# Substitutions in a helical minibinder against an HxlR family regulator

The target was an HxlR family transcriptional regulator from Bacillales: MKKAEKTYNIPVEATLEVIGGKWKTVILCHLTHGPMRTSELKKAMPAITQKMLTQQLRELEEDGVINRIVYNQVPPKVVYELNEFGWTLKPVLDQLCTWGEEYIKKGQAIKK

The starting design was a minibinder of 86 residues: SEAKIKEYMKDDREEITQNKKDLKDSNAELQSLKEQLANSSSKKERKELRRQIEEEELHMAAMKRMIKDNKEELAALEKFLAELNQ

Here is the predicted structure of the unmutated complex.
């Protein structure tokens, strides 16, 4: 089994292969609030380029944590959403957000 | 609502335009990588170039899929909006 041939020194290395980098974690955090169109994700992250967003979404889809859903409705729409496995990341993402909030408060207090 | 439909249509047009530009750039990068592979005699360098070519081809396919989805959505939204205004 090809994935079983990978070895890690510590488990967080595997985590970073999936959510590593700035954009993947941010995308996943937005998706914990519901499915989003590519355009909605881009507006939520105005600094990301279209090319980078497309690449990040493809990689997250390949890693099996998000699904691209085509709703054949009126009006039709294409969205990305966390799948069942991807939702297991929510407690991790929540803790990252909590840590980030405290970090921001610490930075603001230092500057005062 | 009609305003939301128009917003989605605007988003689709902008995404189509940007993805087409990115696809053209990606195709140029792909051709550059193929030229580098053709001129390389290093086994290690050739292996890395083949990996990069495969990755670029996957990325181009994803961009083509998004353009197709945006065009189909745009056409359906235009039809829906026209029917609303009759």
């Amino acid at each position: 089994m090809k994935k079983a041939e990978k070895t890690y020194n510590i488990p967080v290395e595997a985590t970073l292969e999936v959510i590593g980098g700035k954009w993947k974690t941010v995308i996943l955090c937005h998706l914990t609030h519901g499915p989003m169109r590519t355009s909605e994700l881009k507006k939520a992250m105005p600094a990301i380029t279209q090319k980078m967003l497309t690449q990040q979404l493809r990689e997250l889809e390949e890693d099996g944590v998000i699904n691209r859903i085509v709703y054949n409705q009126v009006p039709p729409k294409v969205v990305y959403e966390l799948n069942e496995f991807g939702w297991t990341l929510k407690p991790v993402l929540d803790q990252l957000c909590t840590w980030g909030e405290e970090y921001i408060k610490k930075g603001q207090a230092i500057k005062k | 609502s009609e305003a939301k439909i128009k917003e989605y249509m605007k988003d689709d047009r902008e995404e189509i335009t940007q993805n087409k530009k990115d696809l053209k750039d990606s195709n140029a990068e792909l051709q550059s990588l193929k030229e580098q592979l053709a001129n390389s005699s290093s086994k290690k360098e050739r292996k890395e170039l083949r990996r990069q070519i495969e990755e670029e081809e996957l990325h181009m396919a994803a961009m083509k899929r998004m353009i197709k989805d945006n065009k189909e959505e745009l056409a359906a939204l235009e039809k829906f909006l026209a029917e609303l205004n009759q």

The site on the target was rich in basic residues. It comprised loop residue R37 and the adjoining helical stretch from T38 to K43, a helical face from Q50 to E62, strand residues R68, K77, V78 and Y80, and a nonpolar loop of V74, P75 and P76. Binder helix 1 initially lay against the target's R37 to K43 region, Q50 and K51, while helix 2 crossed the helical face and the strands to reach the loop.

All structures and outcomes described here were predicted by computation, and none was measured in an experiment. Each mutant was made from, and compared with, the best design up to that point, termed the incumbent. Substitutions always refer to the binder.

## H59Q

H59Q, in helix 2, was predicted to improve binding. The histidine had rested against target K51, T54 and Q55. Glutamine stayed against Q55 and formed hydrogen bonds to the target's K51 backbone and R58, suggesting that a flexible amide, able to donate and accept, suited this polar surface better than the ring. Nearby, binder M63 came to lie against target K51, while binder D22 lost its hydrogen bond to that residue's backbone. This mutant became the incumbent.

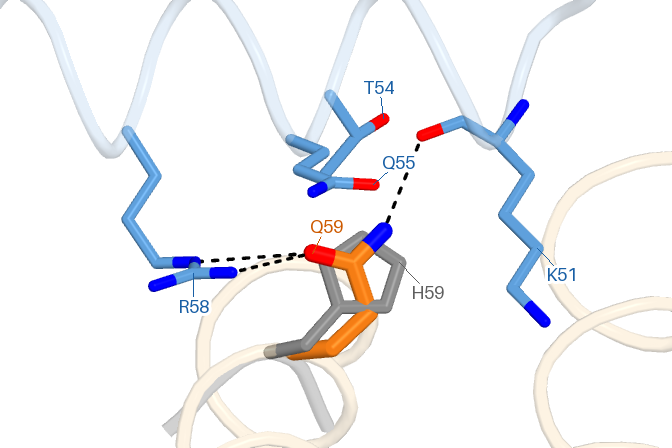
H59Q is shown with target K51, T54, Q55 and R58, with the old side chain in gray, the new one in orange and target residues in blue. Here and below, any dashes link polar atoms that lie close in one sampled model; the text follows the consensus of the predictions, so the two can differ.

## Q59L+R65Y

The helix 2 pair Q59L+R65Y gave a predicted loss. Leucine touched target K51 and Q55, but its nonpolar side chain could not make the glutamine's hydrogen bonds. Tyrosine gave up a salt bridge to target E61 and hydrogen-bonded to target R68, while binder S26 gained a hydrogen bond to target K51. The polar contacts lost at either position could have been responsible, and neither substitution was kept.

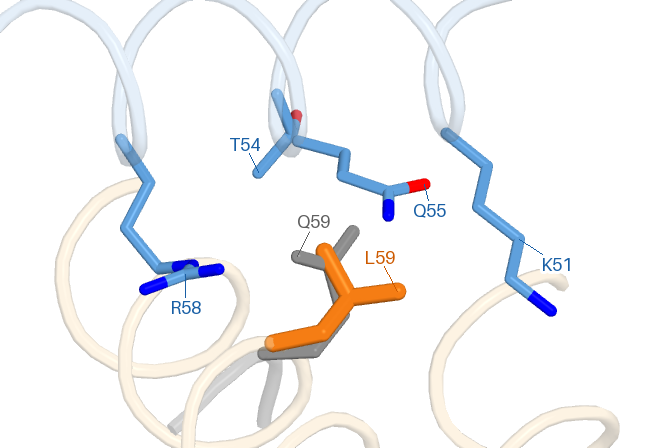
Q59L is shown with target K51, T54, Q55 and R58.

## Y8F+E73K

With Y8F+E73K, the design was far less likely to bind, by the model, and the incumbent stood. In helix 1, phenylalanine lay against target R37 as tyrosine had. In helix 2, lysine touched target P76 but replaced a salt bridge to R37 with a nearby positive charge. Binder D12 also lost its bridge to R37, and binder D11 its hydrogen bond to target S39, although binder D22 and E56 gained contacts with target K51. Repulsion from R37 was a plausible cause, but the two substitutions were not separated.

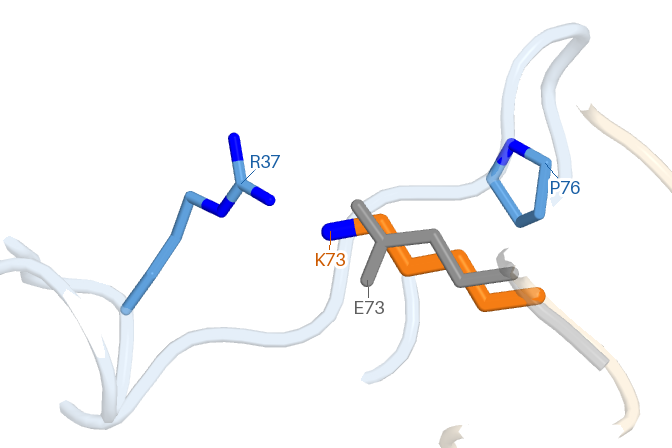
E73K is shown with target R37 and P76.

## L58R

L58R, in helix 2, was predicted to be neutral and was not adopted. Leucine had packed against the target's own R58. The new arginine brought a like charge close to that residue but also formed a salt bridge with target E62, so the favorable and unfavorable changes may have cancelled.

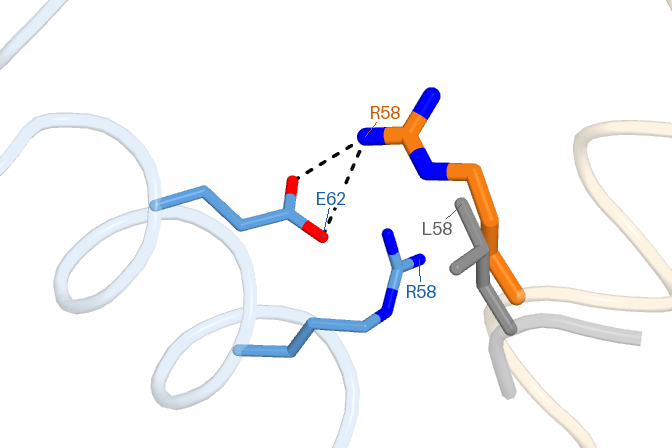
Binder substitution L58R is shown with target R58 and E62.

## L58R+E73Q

Combining L58R+E73Q produced a predicted gain. This time the binder's arginine lay against target R58, without the bridge to E62. Glutamine at position 73 gave up the salt bridge with target R37, settled against target K77 and V78, and hydrogen-bonded to the V78 backbone. Because L58R alone had made little difference, the gain probably came from E73Q, whose neutral amide could pair with the strand backbone, although it may have depended on the arginine. Both substitutions were carried forward.

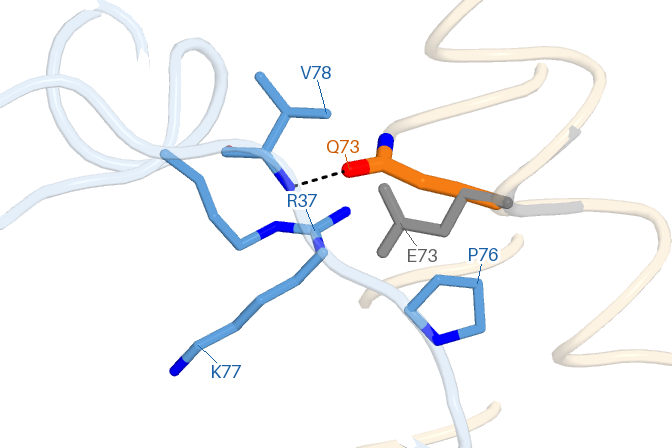
E73Q is shown with target R37, P76, K77 and V78.

## D25E+A76G

D25E+A76G was predicted to be beneficial and became the incumbent. Position 25, in helix 1, had no lasting contact with the target as either acid. In helix 2, alanine had rested on target P76, whereas glycine only grazed P75 and P76. Binder F80 gained contact with target P75, and binder D12 lost its salt bridge to target R37. Removing the methyl group may have let the loop sit differently against the helix, but the contacts did not clearly explain the gain or assign it to either substitution.

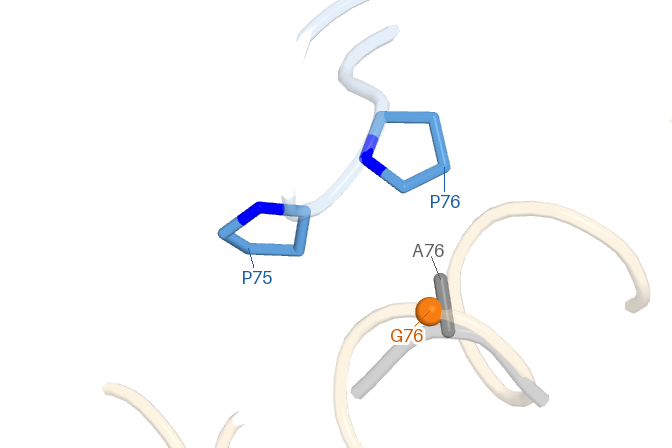
A76G is shown with target P75 and P76.

## R65Q+F80Y

R65Q+F80Y, both in helix 2, left predicted binding about the same. Glutamine remained against target R68, shedding both the arginine's like-charge approach to it and the salt bridge to target E61. Tyrosine met target P75 as phenylalanine had, with no new bond from its hydroxyl. The incumbent was retained.

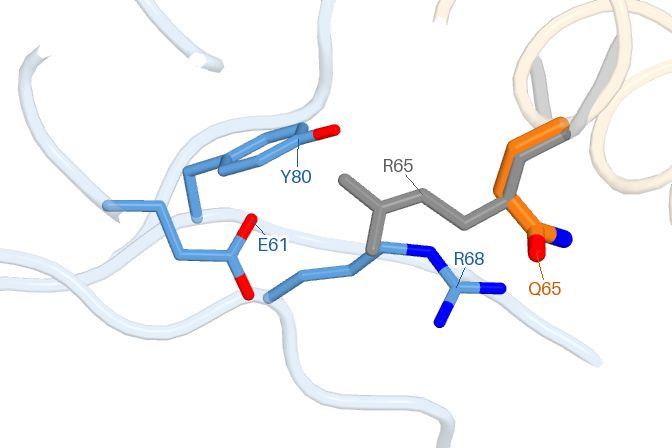
R65Q, from the double mutant, is shown with target E61, R68 and Y80.

## R65Q

On its own, R65Q was also predicted to be neutral and was not kept. Glutamine again preserved the packing against target R68. The loss of attraction to target E61 may have been balanced by relief of the repulsion from R68.

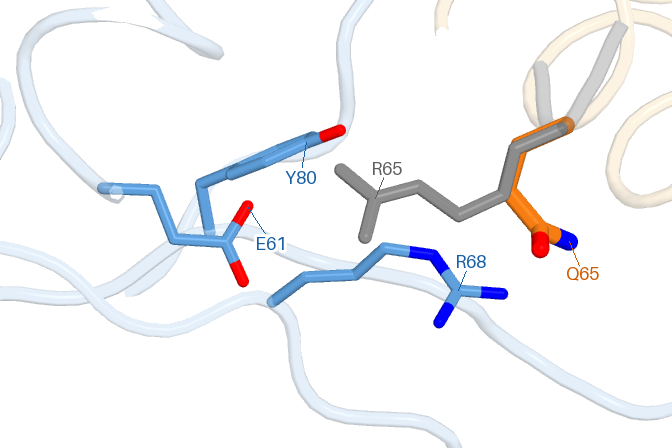
The single substitution R65Q is shown with target E61, R68 and Y80.

## M63E

M63E, in helix 2, made the design more likely to bind, by the model. Methionine had simply leaned on target K51, whereas glutamate formed a salt bridge with it. In helix 1, binder S26 and the backbone of binder D22 also gained hydrogen bonds to K51. The carboxylate appeared to help hold this lysine where both helices could engage it. The substitution entered the incumbent.

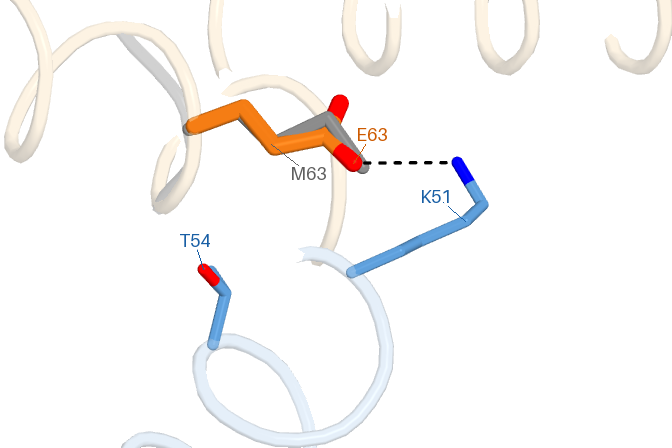
M63E is shown with target K51 and T54.

## F80L

F80L brought neither a predicted gain nor a loss, and was set aside. Near the end of helix 2, phenylalanine had covered target V74 and P75, while leucine reached only P75. A smaller hydrophobic side chain therefore seemed sufficient against this loop.

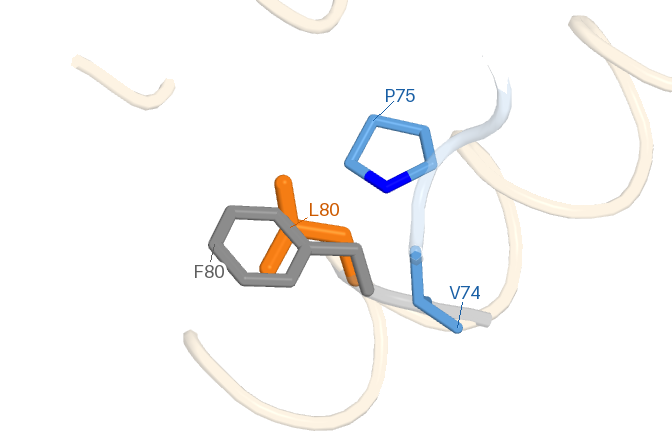
F80L is shown with target V74 and P75.

## R65E+Q73E

R65E+Q73E was predicted to impair binding severely and was discarded. Binder E65 formed a salt bridge with target R68 in place of the arginine's bridge with target E61. Binder E73 kept the hydrogen bond to the target V78 backbone and bridged to target R37, as did binder D12. However, position 73 no longer touched target K77, and binder E15 lost its hydrogen bond to target T38. These losses did not readily explain so large an effect, but added salt bridges were evidently no guarantee of a predicted gain.

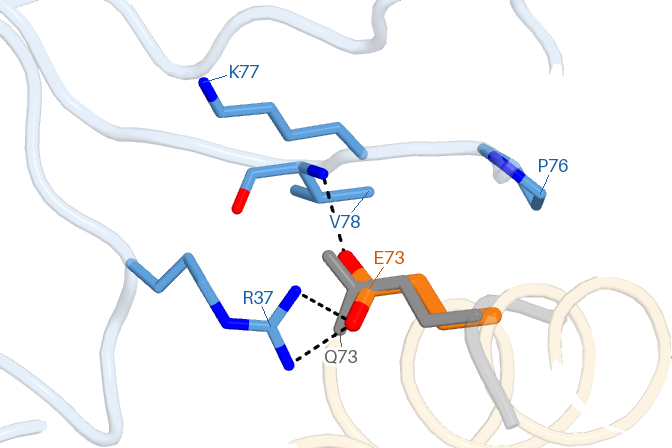
Q73E, from the pairing with R65E, is shown with target R37, P76, K77 and V78.

## R65Y

R65Y alone was predicted to be deleterious, so arginine stayed. Tyrosine lay against target R68 without the bridge to E61, and binder M66 lost contact with target T38. Since glutamine had given up the same bridge at no apparent cost, the bulky ring was the likelier problem, perhaps by disturbing neighboring packing. It may also have contributed to the earlier predicted loss with Q59L+R65Y.

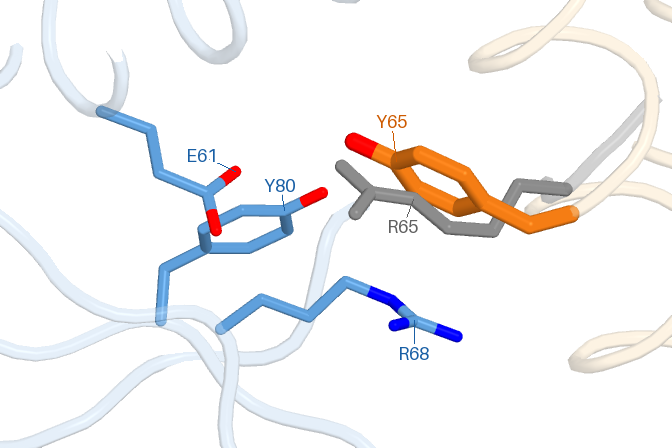
R65Y is shown with target E61, R68 and Y80.

## D22Q+S26Y

The helix 1 pair D22Q+S26Y caused a large predicted loss and was not retained. Aspartate and serine had both hydrogen-bonded to target K51, whereas their larger replacements only pressed against it. Binder E15 lost its hold on target S39, and binder R58 its packing against target R58. New hydrogen bonds from binder E63 and Q73 to target T54 and R37, respectively, did not compensate. The space around K51 seemed to suit short polar side chains, though neither substitution was tested alone.

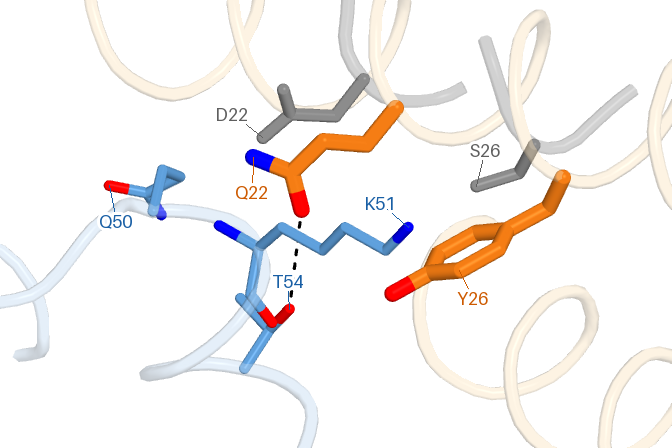
D22Q+S26Y is shown with target Q50, K51 and T54.

## D11I

The model rated D11I, in helix 1, less likely to bind than the incumbent, which was kept. Aspartate had rested on target S39 and formed a salt bridge with target K43. Isoleucine hardly reached S39 and offered the lysine no charge. Binder E7, Y8 and E15 also lost contacts with target K43, R37 and T38, respectively, suggesting that the aspartate helped seat this whole stretch of helix.

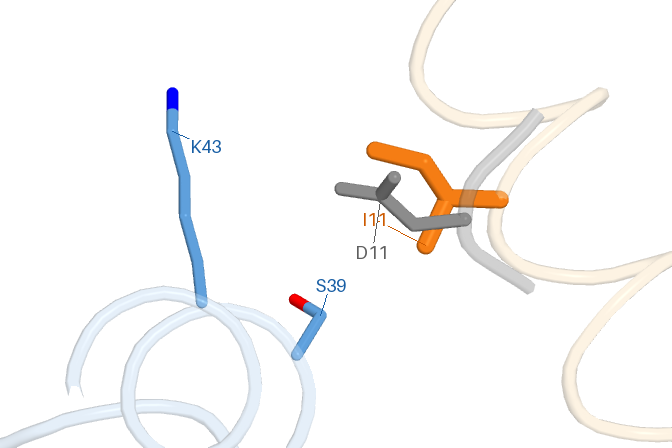
D11I is shown with target S39 and K43.

## D22E+Q73E

D22E+Q73E was predicted to be strongly deleterious and was dropped. Glutamate at position 22 preserved the charge and still touched target K51, but lost the hydrogen bonds to it, possibly because of its extra length. Binder E73 kept its strand contacts and joined binder D11 and D12 in salt bridges to target R37, while binder M66 came away from target T38 and Y80. Both mutants containing Q73E thus gathered acids around R37 and fared poorly, although each carried another substitution that could have been responsible.

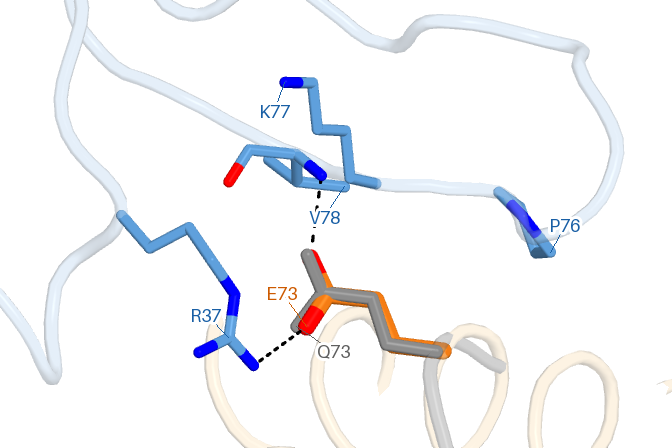
Q73E, from the pairing with D22E, is shown with target R37, P76, K77 and V78.

## Y8D+F80L

Y8D+F80L had no clear effect on predicted binding, and the incumbent stood. Aspartate exchanged the tyrosine's packing against target R37 and hydrogen bond to target E40 for a salt bridge with R37. Leucine here touched both target V74 and P75. Elsewhere, binder K4 approached the like-charged R37, and binder Q73 lost its packing against target K77 and V78, which may have offset any benefit from the bridge.

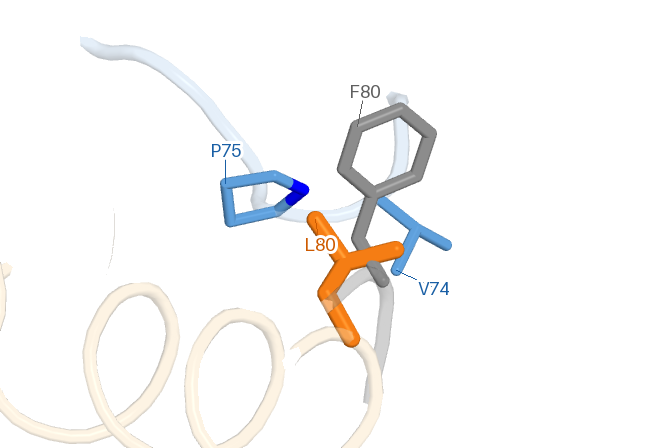
F80L, from the pairing with Y8D, is shown with target V74 and P75.

## N19S+G76V

N19S+G76V resulted in a large predicted loss and was rejected. In helix 1, serine hydrogen-bonded to target Q50, against which asparagine had packed. In helix 2, valine pressed on target P76, which glycine had only brushed. Binder D11 and D12 gained bridges to target R37, and the backbone of binder E15 bonded to Q50. However, E15 lost its hydrogen bond to target T38, and target K51 lost its links to binder E63 and the D22 backbone. Added bulk at the loop might have shifted the binder, but an effect of N19S could not be excluded.

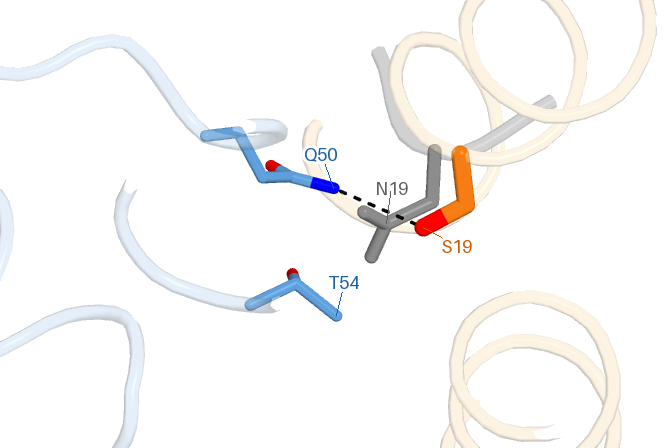
N19S is shown with target Q50 and T54.

## D25E+L58R+H59Q+M63E+E73Q+A76G

The best design was the incumbent established by M63E: SEAKIKEYMKDDREEITQNKKDLKESNAELQSLKEQLANSSSKKERKELRRQIEEEERQMAAEKRMIKDNKEQLAGLEKFLAELNQ

It carried D25E+L58R+H59Q+M63E+E73Q+A76G. By the model, it was far more likely to bind than the starting design, and its interface was predicted with confidence.

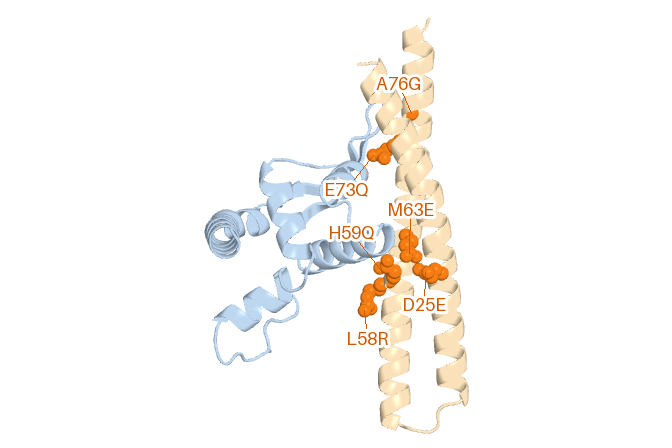
The whole final complex is shown with the target in pale blue, the binder in pale orange and the side chains that differ from the start as orange spheres.

The predictions favored a binder that surrounded target K51 with polar partners. The clearest evidence supported glutamine at binder position 59, bonded to the lysine's backbone and to target R58, and glutamate at 63, paired with its charge. The short side chains of binder D22 and S26 completed this arrangement. An aspartate at binder position 11, facing target K43, was also favored, with binder E7 and E15 engaging the same target helix.

Along the strands and loop, the preferred design placed binder M66 against target T38, T54 and Y80, binder D69 opposite target R68, and a neutral amide at position 73 against the target V78 backbone. Glycine at binder position 76 was supported only by paired substitutions. Other binder positions were more tolerant: 58 accepted leucine or arginine, 65 arginine or glutamine, and 80 an aromatic residue or leucine.

The predictions disfavored isoleucine at binder position 11 and tyrosine at 65. Less directly, through double mutants, they argued against larger side chains at 22, 26 and 76, and against either charge at 73. Extra salt bridges to target R37 repeatedly accompanied large predicted losses when contacts with target T38 or K51 gave way, so the model favored preserving those contacts over adding charge pairs.